Mutating an antibody Fv against an XRE family transcriptional regulator

The target is an XRE family transcriptional regulator from Bacillota, possibly a single domain of it.

Target sequence: MYEKLRNIRNEKSITALEMANMLGLKTPAAYYKKETGTIKFSLEEAEKIAKFLGLPIEEIFFKTEVSETATTEG

Starting Fv, with VH and VL each numbered sequentially: VH: EVQLVESGGGLVQPGGSLRLSCAASGFTFEDYFMSWVRQAPGKGLEWVANIYVGSGNTYYLDSLKGRFTISRDNAKNSLYLQMNSLRAEDTAVYYCARDLPGRPGFLDPWGQGTLVTVSS VL: DIQMTQSPSSLSASVGDRVTITCRASQGIRKRLAWYQQKPGKAPKLLLYAISRLQSGVPSRFSGSGSGTDFTLTISSLQPEDFATYYCQQSRGLPITFGQGTKVEIK

Computed backbone of the complex, before any changes:
């Protein structure tokens, strides 16, 4: 599950249809399978999403590894 | 500066054809969904069609399907509307419009519009 | 199709008045609601998007509220430059549809 992607998409009120069209997918259901993690995004698809949303790939697709304490020490 | 400039409007007889152009500048044209919206004299706004990036899918107001075709040329930063079998009720100012970055369906900016008059 | 119905169709108000325009959708549109301002002979200008988000360069006297099917545009203190026609718009579904417009006239 790409929770950050789903949260960003819902915050911006972007429909699955709009995401599917942006990626060249045939249906909203095909988009949902990728967002839920059932099917992986290709690197090209991830780059298109990042460009469309105006955000770095890591802010959209990478899990936050922050514990309840500090992150990894520097 | 983000700009959209329509051209190609004019006087045409019923049953005729006209091709509208919209020249885009100041943004990466190929990354944005685009729409045509029209406004008959003294009337409100009516969405005509849009074209998506990626899929290139096009959607139209049902009453215009088969007569109007939206297309784009990303190499020329241009949006087009081919209008065939024109009728008097197609008389309107035609605007091209861009979706907001990352917020599709919200239109900004709009071009200045080009007038299409369908009359004998 | 999702129908958008504005009220009133026109109004007259004095400079400084609080003006309220309402827009009703025929079914839920979530936050896919925008307001546009159009002055005579000019293209529409986006004022508000996602119900209440102010577009860059738009004065803070403009505000939006509502949810679901019922939405409101408010001008807190009407200025002479606010003489225009206002349109609501949904983009939840295709075709994109606009309200019929509200003409605001300064007394």
């Amino acid at each position: 599950m790409y929770e950050k992607l789903r949260n960003i998409r819902n915050e911006k009120s972007i429909t699955a249809l709009e995401m599917a069209n942006m990626l060249g997918l045939k249906t909203p259901a095909a988009y949902y399978k990728k967002e839920t993690g059932t099917i992986k995004f290709s690197l090209e698809e991830a780059e298109k999403i990042a460009k469309f949303l105006g955000l770095p790939i890591e802010e959209i697709f990478f899990k936050t590894e922050v514990s309840e304490t500090a992150t990894t020490e520097g | 500066e983000v700009q959209l400039v329509e051209s190609g409007g004019g006087l045409v007889q019923p049953g005729g054809s006209l091709r509208l152009s919209c020249a885009a500048s100041g943004f990466t044209f190929e990354d944005y969904f685009m729409s045509w919206v029209r406004q008959a004299p003294g009337k409100g706004l009516e969405w005509v069609a849009n074209i998506y990036v990626g899929s290139g899918n096009t959607y139209y107001l049902d009453s215009l399907k088969g007569r109007f075709t939206i297309s784009r040329d990303n190499a020329k930063n241009s949006l087009y509307l081919q209008m065939n079998s024109l009728r008097a009720e197609d008389t309107a100012v035609y605007y091209c419009a861009r979706d907001l970055p990352g917020r599709p369906g919200f239109l900004d900016p709009w071009g200045q519009g080009t007038l299409v008059t369908v009359s004998s | 199709d999702i129908q958008m119905t504005q009220s009133p169709s026109s109004l007259s108000a004095s400079v400084g008045d609080r003006v309220t325009i309402t827009c009703r959708a025929s079914q839920g549109i979530r936050k896919r609601l925008a307001w546009y301002q159009q002055k005579p002979g000019k293209a529409p200008k986006l004022l508000l998007y996602a119900i209440s988000r102010l577009q860059s360069g738009v004065p803070s006297r403009f505000s939006g509220s509502g949810s679901g099917t019922d939405f409101t545009l408010t001008i807190s203190s009407l200025q002479p430059e606010d003489f225009a026609t206002y349109y609501c718009q949904q983009s939840r579904g295709l075709p994109i549809t606009f309200g019929q417009g509200t003409k605001v006239e300064i007394k």

All structures and binding effects described here are computed, not measured.

The first variant combines VH G54P with VL L94F, and predicted binding is stronger. VH G54 only grazes the target, whereas proline rests against target M22 and K48, although VH V53 loses its packing on M22. VL L94 has no lasting contact, but the larger phenylalanine reaches target L17. Either new nonpolar contact could account for the gain. This variant becomes the parent sequence.

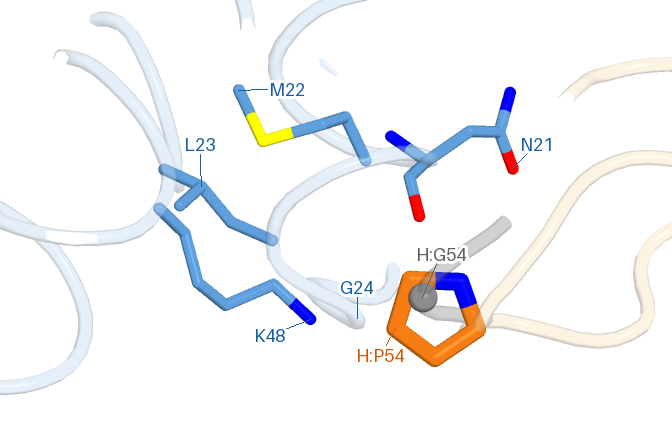
VH G54P near target N21, M22, G24 and K48, with the old side chain in gray, the new one in orange and target residues in blue. Each close-up shows one of several predicted models, with close polar atoms joined by dashes; some don't hold up in repeat predictions, and the text doesn't count them.

VL K31R/F94D makes predicted binding much weaker. Lysine and arginine at VL 31 both merely brush target S13, while aspartate at VL 94 gives up the packing on target L17. Trading a ring for a charge beside a leucine is the likelier cause, and the parent sequence is kept.

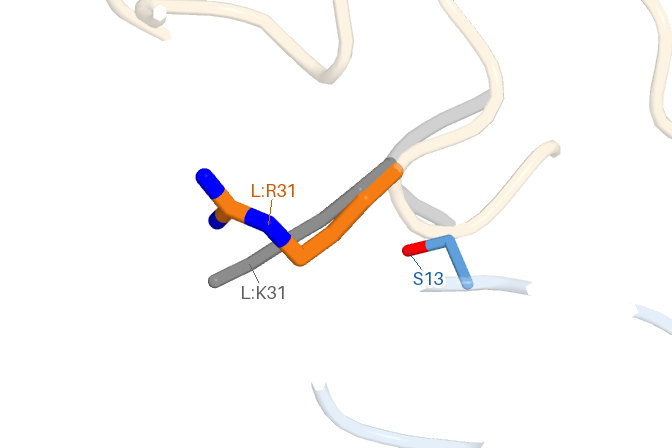
VL K31R beside target S13.

With VH Y52S/V53I and VL R53N, predicted binding is far weaker. VH S52 still touches target N21, and VH I53 takes over packing on target M22 from VH P54. Neutral VL N53 loses the salt bridge to target E11. The missing aromatic ring, the missing charge or both may be responsible.

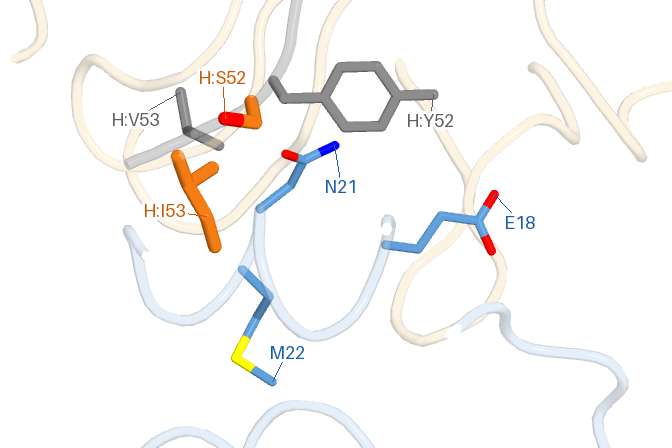
VH Y52S/V53I with target E18, N21 and M22.

VH N57M/Y59V with VL R32T also gives much weaker predicted binding. In the parent sequence, VH N57 hydrogen bonds to target N21 and VH Y59 makes only slight contact. VL R32 bonds to the backbone of target S13 and pairs with the charge of E18. The variant cannot be placed reliably on the target, so loss of these polar interactions is only a plausible explanation.

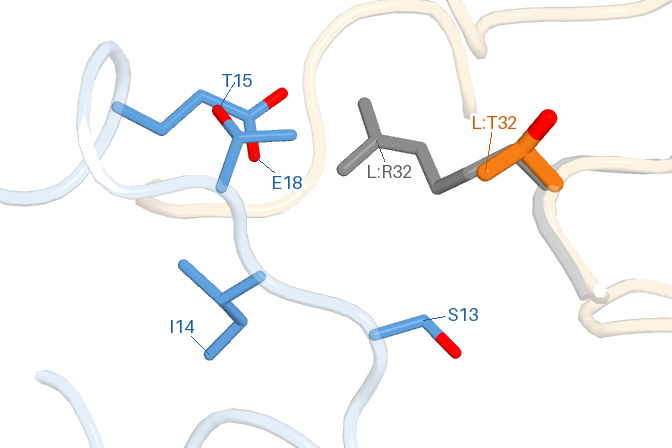
VL R32T, overlaid on the parent pose, with target S13, I14, T15 and E18.

VH P54G/S55T/R103Y leaves predicted binding about the same. VH G54 loses the packing on target M22 and K48, and VH T55 bonds to the backbone of target N21 where serine bonded to its side chain. VH Y103 gives up a salt bridge to target E11, but also removes a positive charge near target K12, to which the VH G102 backbone now bonds. Gains and losses may cancel, and these mutations are not carried forward.

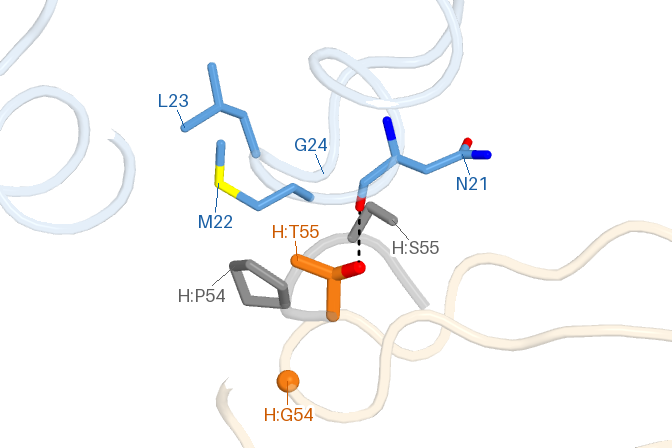
VH P54G/S55T near target N21, M22, L23 and G24, with the parent overlaid on the new pose.

For VH Y52E/V53I/Y59R, predicted binding is far weaker, and no dependable complex emerges. Of the original residues, only VH Y52 packs firmly, against target N21. A glutamate there might be repelled by nearby target E18, but its effect cannot be separated from the others.

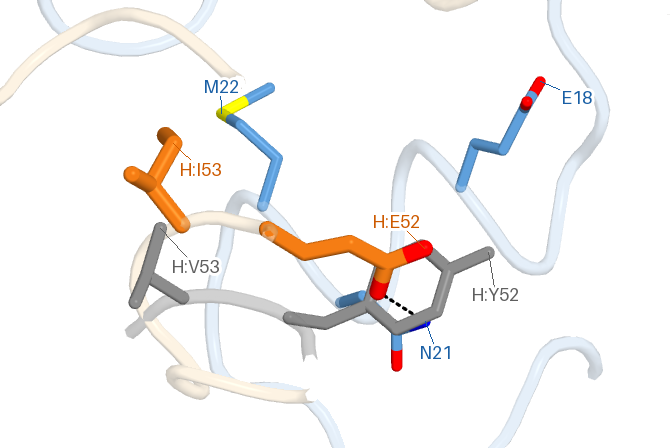
VH Y52E/V53I with target E18, N21 and M22.

VH P54Y/Y59H/P101K gives stronger predicted binding. VH Y54 keeps the packing on target M22 and K48, and VH H59 remains peripheral. Where VH P101 had no lasting contact, lysine hydrogen bonds to the backbone of target K51 and lies against L53 and G54. VH V53 regains target M22, while VH D31 trades its salt bridge with target K51 for packing. The lysine's reach and the tyrosine's broad surface may both help. This variant is the new parent sequence.

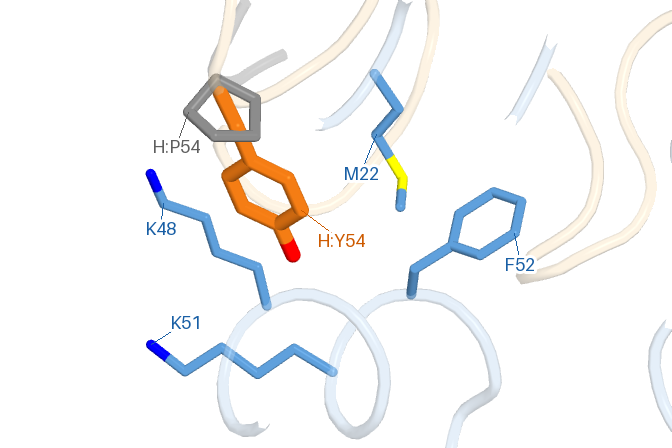
VH P54Y near target M22, K48, K51 and F52, with the previous parent overlaid on the new pose.

Combining VH Y52D with VL R53T makes predicted binding much weaker, with no trustworthy model of the complex. In the parent sequence, VH Y52 now spans target E18, N21 and M22, and VL R53 pairs with target E11. A short acid probably cannot cover the ring's patch, and threonine has no charge to offer E11.

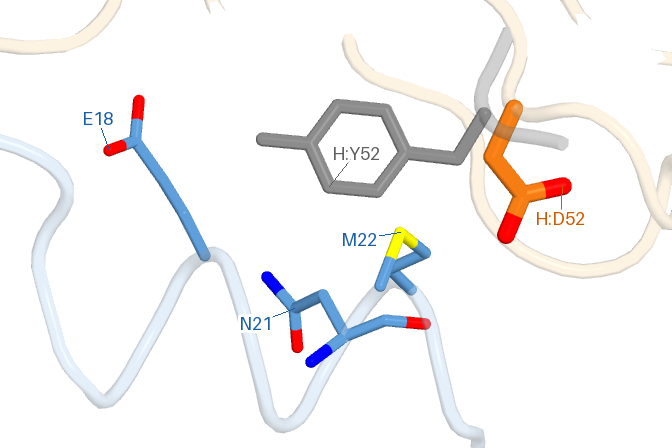
VH Y52D, overlaid on the parent pose, with target E18, N21 and M22.

After VH F33W/Y54W, predicted binding is weaker. Both tryptophans keep the old contacts and extend them, VH W33 to target E18 and VH W54 to target K51 and F52. However, VH S55 loses its hydrogen bonds to the target M22 backbone, and VH D31 no longer packs against target K51. The bulkier rings may gain surface at their neighbors' expense.

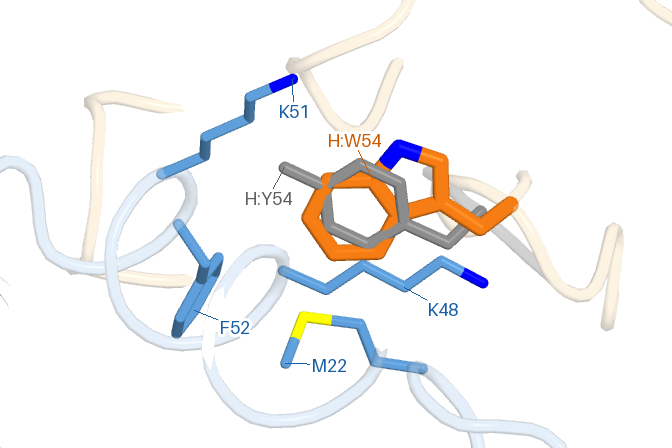
VH Y54W among target M22, K48, K51 and F52.

VH Y54G/K101P restores two starting residues, and predicted binding is far weaker. Glycine hardly reaches target M22 and K48, and proline loses the bond to the target K51 backbone along with the packing on L53 and G54. This supports the value of VH Y54 and K101 as a pair, without showing which matters more.

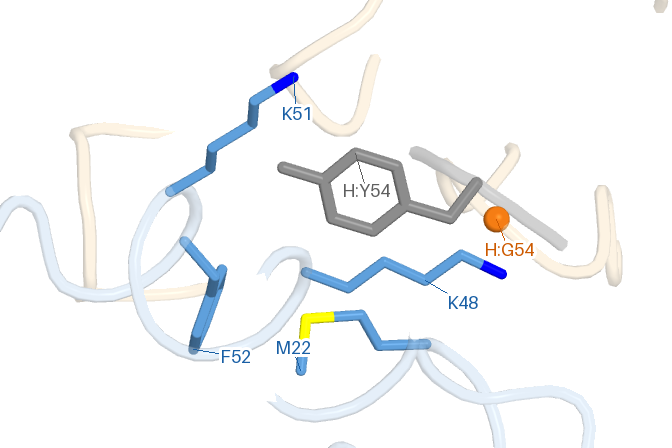
VH Y54G with target M22, K48, K51 and F52.

VH S55W with VL S91H yields much weaker predicted binding. The small VH S55 hydrogen bonds to the backbone of target N21 and M22. Tryptophan exchanges those bonds for packing against target G24, E44 and K48, apparently a poor trade. VL 91 only skims target E18 with either residue, though the histidine may also carry a cost.

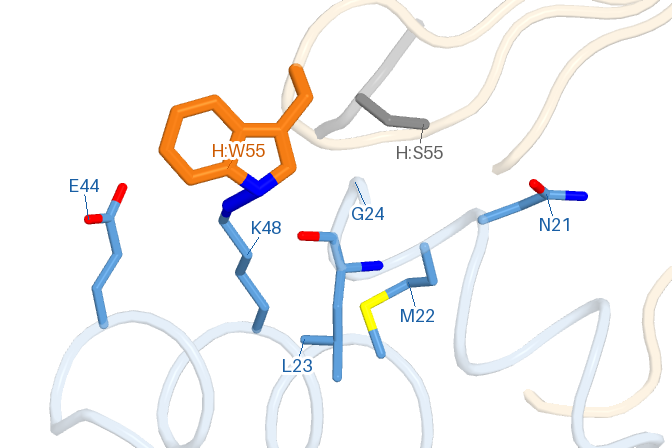
VH S55W with target N21, M22, G24, E44 and K48.

With VH V53T and VL P95R, predicted binding is stronger. The mutated residues' own contacts do not explain this: threonine touches target M22 less than valine did, and VL 95 has no stable contact before or after. The effect may be indirect, since VH Y54 gains a hydrogen bond to the target F52 backbone and VH N57 adds bonding and packing to target N21. Both mutations enter the parent sequence.

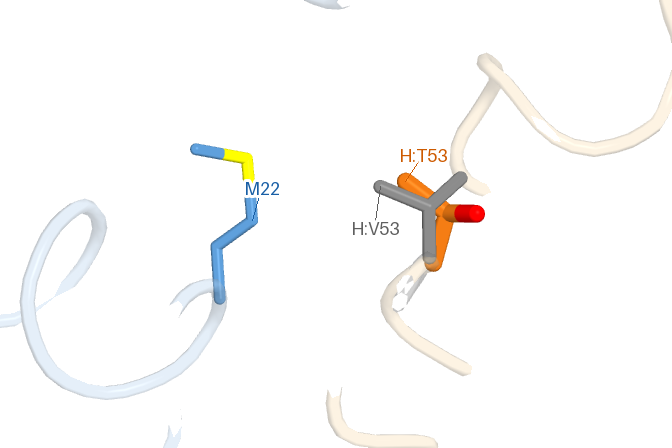
VH V53T beside target M22.

VH N57K/R103L leads to weaker predicted binding. VH K57 still lies against target N21 but lacks the asparagine's hydrogen bonds. VH L103 stays against target K12 without the charge repulsion, yet loses the salt bridge to E11, as does VL R53. Packing alone seems not to replace these polar interactions.

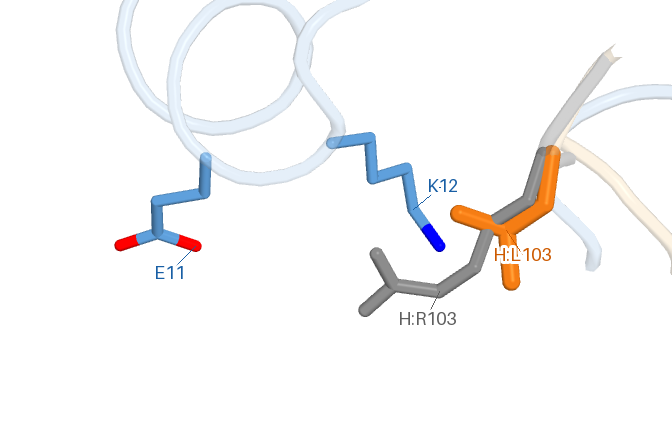
VH R103L with target E11 and K12.

In the VL R53Y/S91R variant, predicted binding is far weaker. VL Y53 reduces the salt bridge with target E11 to a hydrogen bond, while VL R91 forms a salt bridge with target E18, which serine scarcely touched. E18 already has a partner in VL R32, so another arginine may crowd the site rather than make up for the loss at E11.

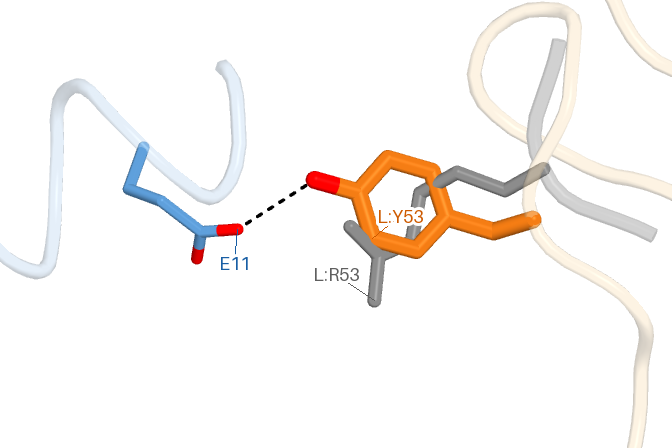
VL R53Y beside target E11.

VH P104I with VL S91D makes predicted binding much weaker. VH P104 sits against target I14, E18 and F52, but isoleucine holds none of these contacts. The Fv shifts on the target, and VH Y54 loses its bonds to the target backbone. Proline may be shaping the loop as well as packing, and VL D91 may add repulsion near target E18.

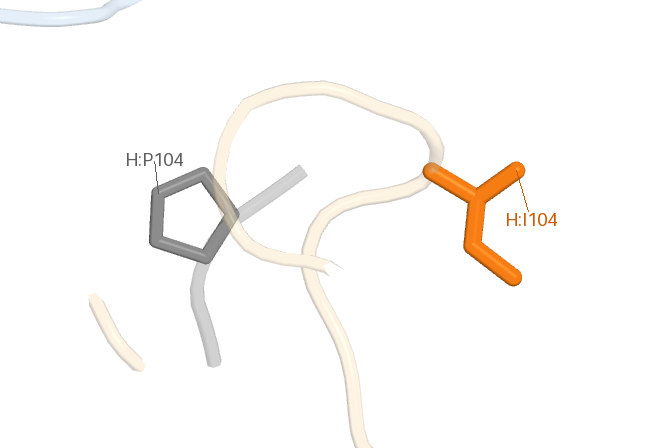
VH P104I, with the parent overlaid on the new pose and no target residue close enough to draw.

VH F33W/Y52F/K101I produces far weaker predicted binding, and the variant's placement is too uncertain to assign contacts. Isoleucine cannot make the side-chain bond from VH K101 to the target K51 backbone. Enlarging VH F33 and removing the VH Y52 hydroxyl might also disturb their fit around target M22.

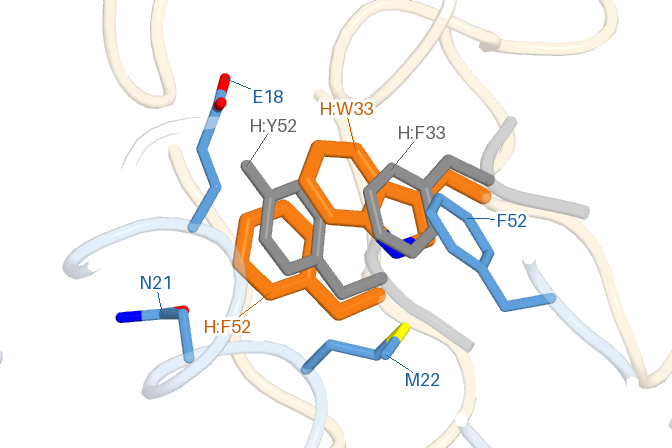
VH F33W/Y52F, overlaid on the parent pose, with target E18, N21, M22 and F52.

The best design carries VH V53T/G54Y/Y59H/P101K and VL L94F/P95R. Its predicted binding is far stronger than that of the starting Fv, and its interface is modelled with confidence.

Final sequence: VH: EVQLVESGGGLVQPGGSLRLSCAASGFTFEDYFMSWVRQAPGKGLEWVANIYTYSGNTHYLDSLKGRFTISRDNAKNSLYLQMNSLRAEDTAVYYCARDLKGRPGFLDPWGQGTLVTVSS VL: DIQMTQSPSSLSASVGDRVTITCRASQGIRKRLAWYQQKPGKAPKLLLYAISRLQSGVPSRFSGSGSGTDFTLTISSLQPEDFATYYCQQSRGFRITFGQGTKVEIK

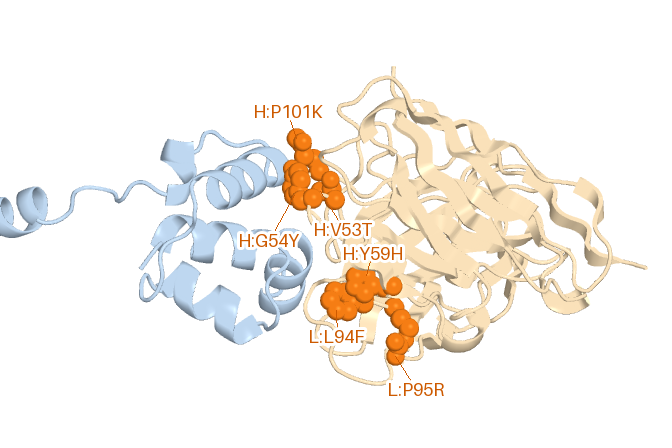
The final complex, with the target in pale blue, the Fv in pale orange and side chains that differ from the start as orange spheres.

The predictions favor rings over the target's nonpolar surface: VH F33, Y52 and Y54 around target M22, VH P104 against target I14 and F52, and VL F94 on target L17. They also favor hydrogen bonds, from the compact VH S55 and N57 to target N21 and the adjoining backbone, and from the longer VH Y54 and K101 to the backbone of target K48, K51 and F52. Arginines at VL 32, VL 53 and VH 103 meet the negative charges of target E18 and E11. VH T53 and VL R95 are favored together, perhaps indirectly.

The changes to avoid are those seen in variants with weaker predicted binding: tryptophan at VH 33, 54 or 55, replacement of VH Y52, VH P104 or VL R53, an acid at VL 94, and larger or charged residues at VL 91. Because every variant changes several residues, these preferences are inferences from combinations rather than effects established one position at a time.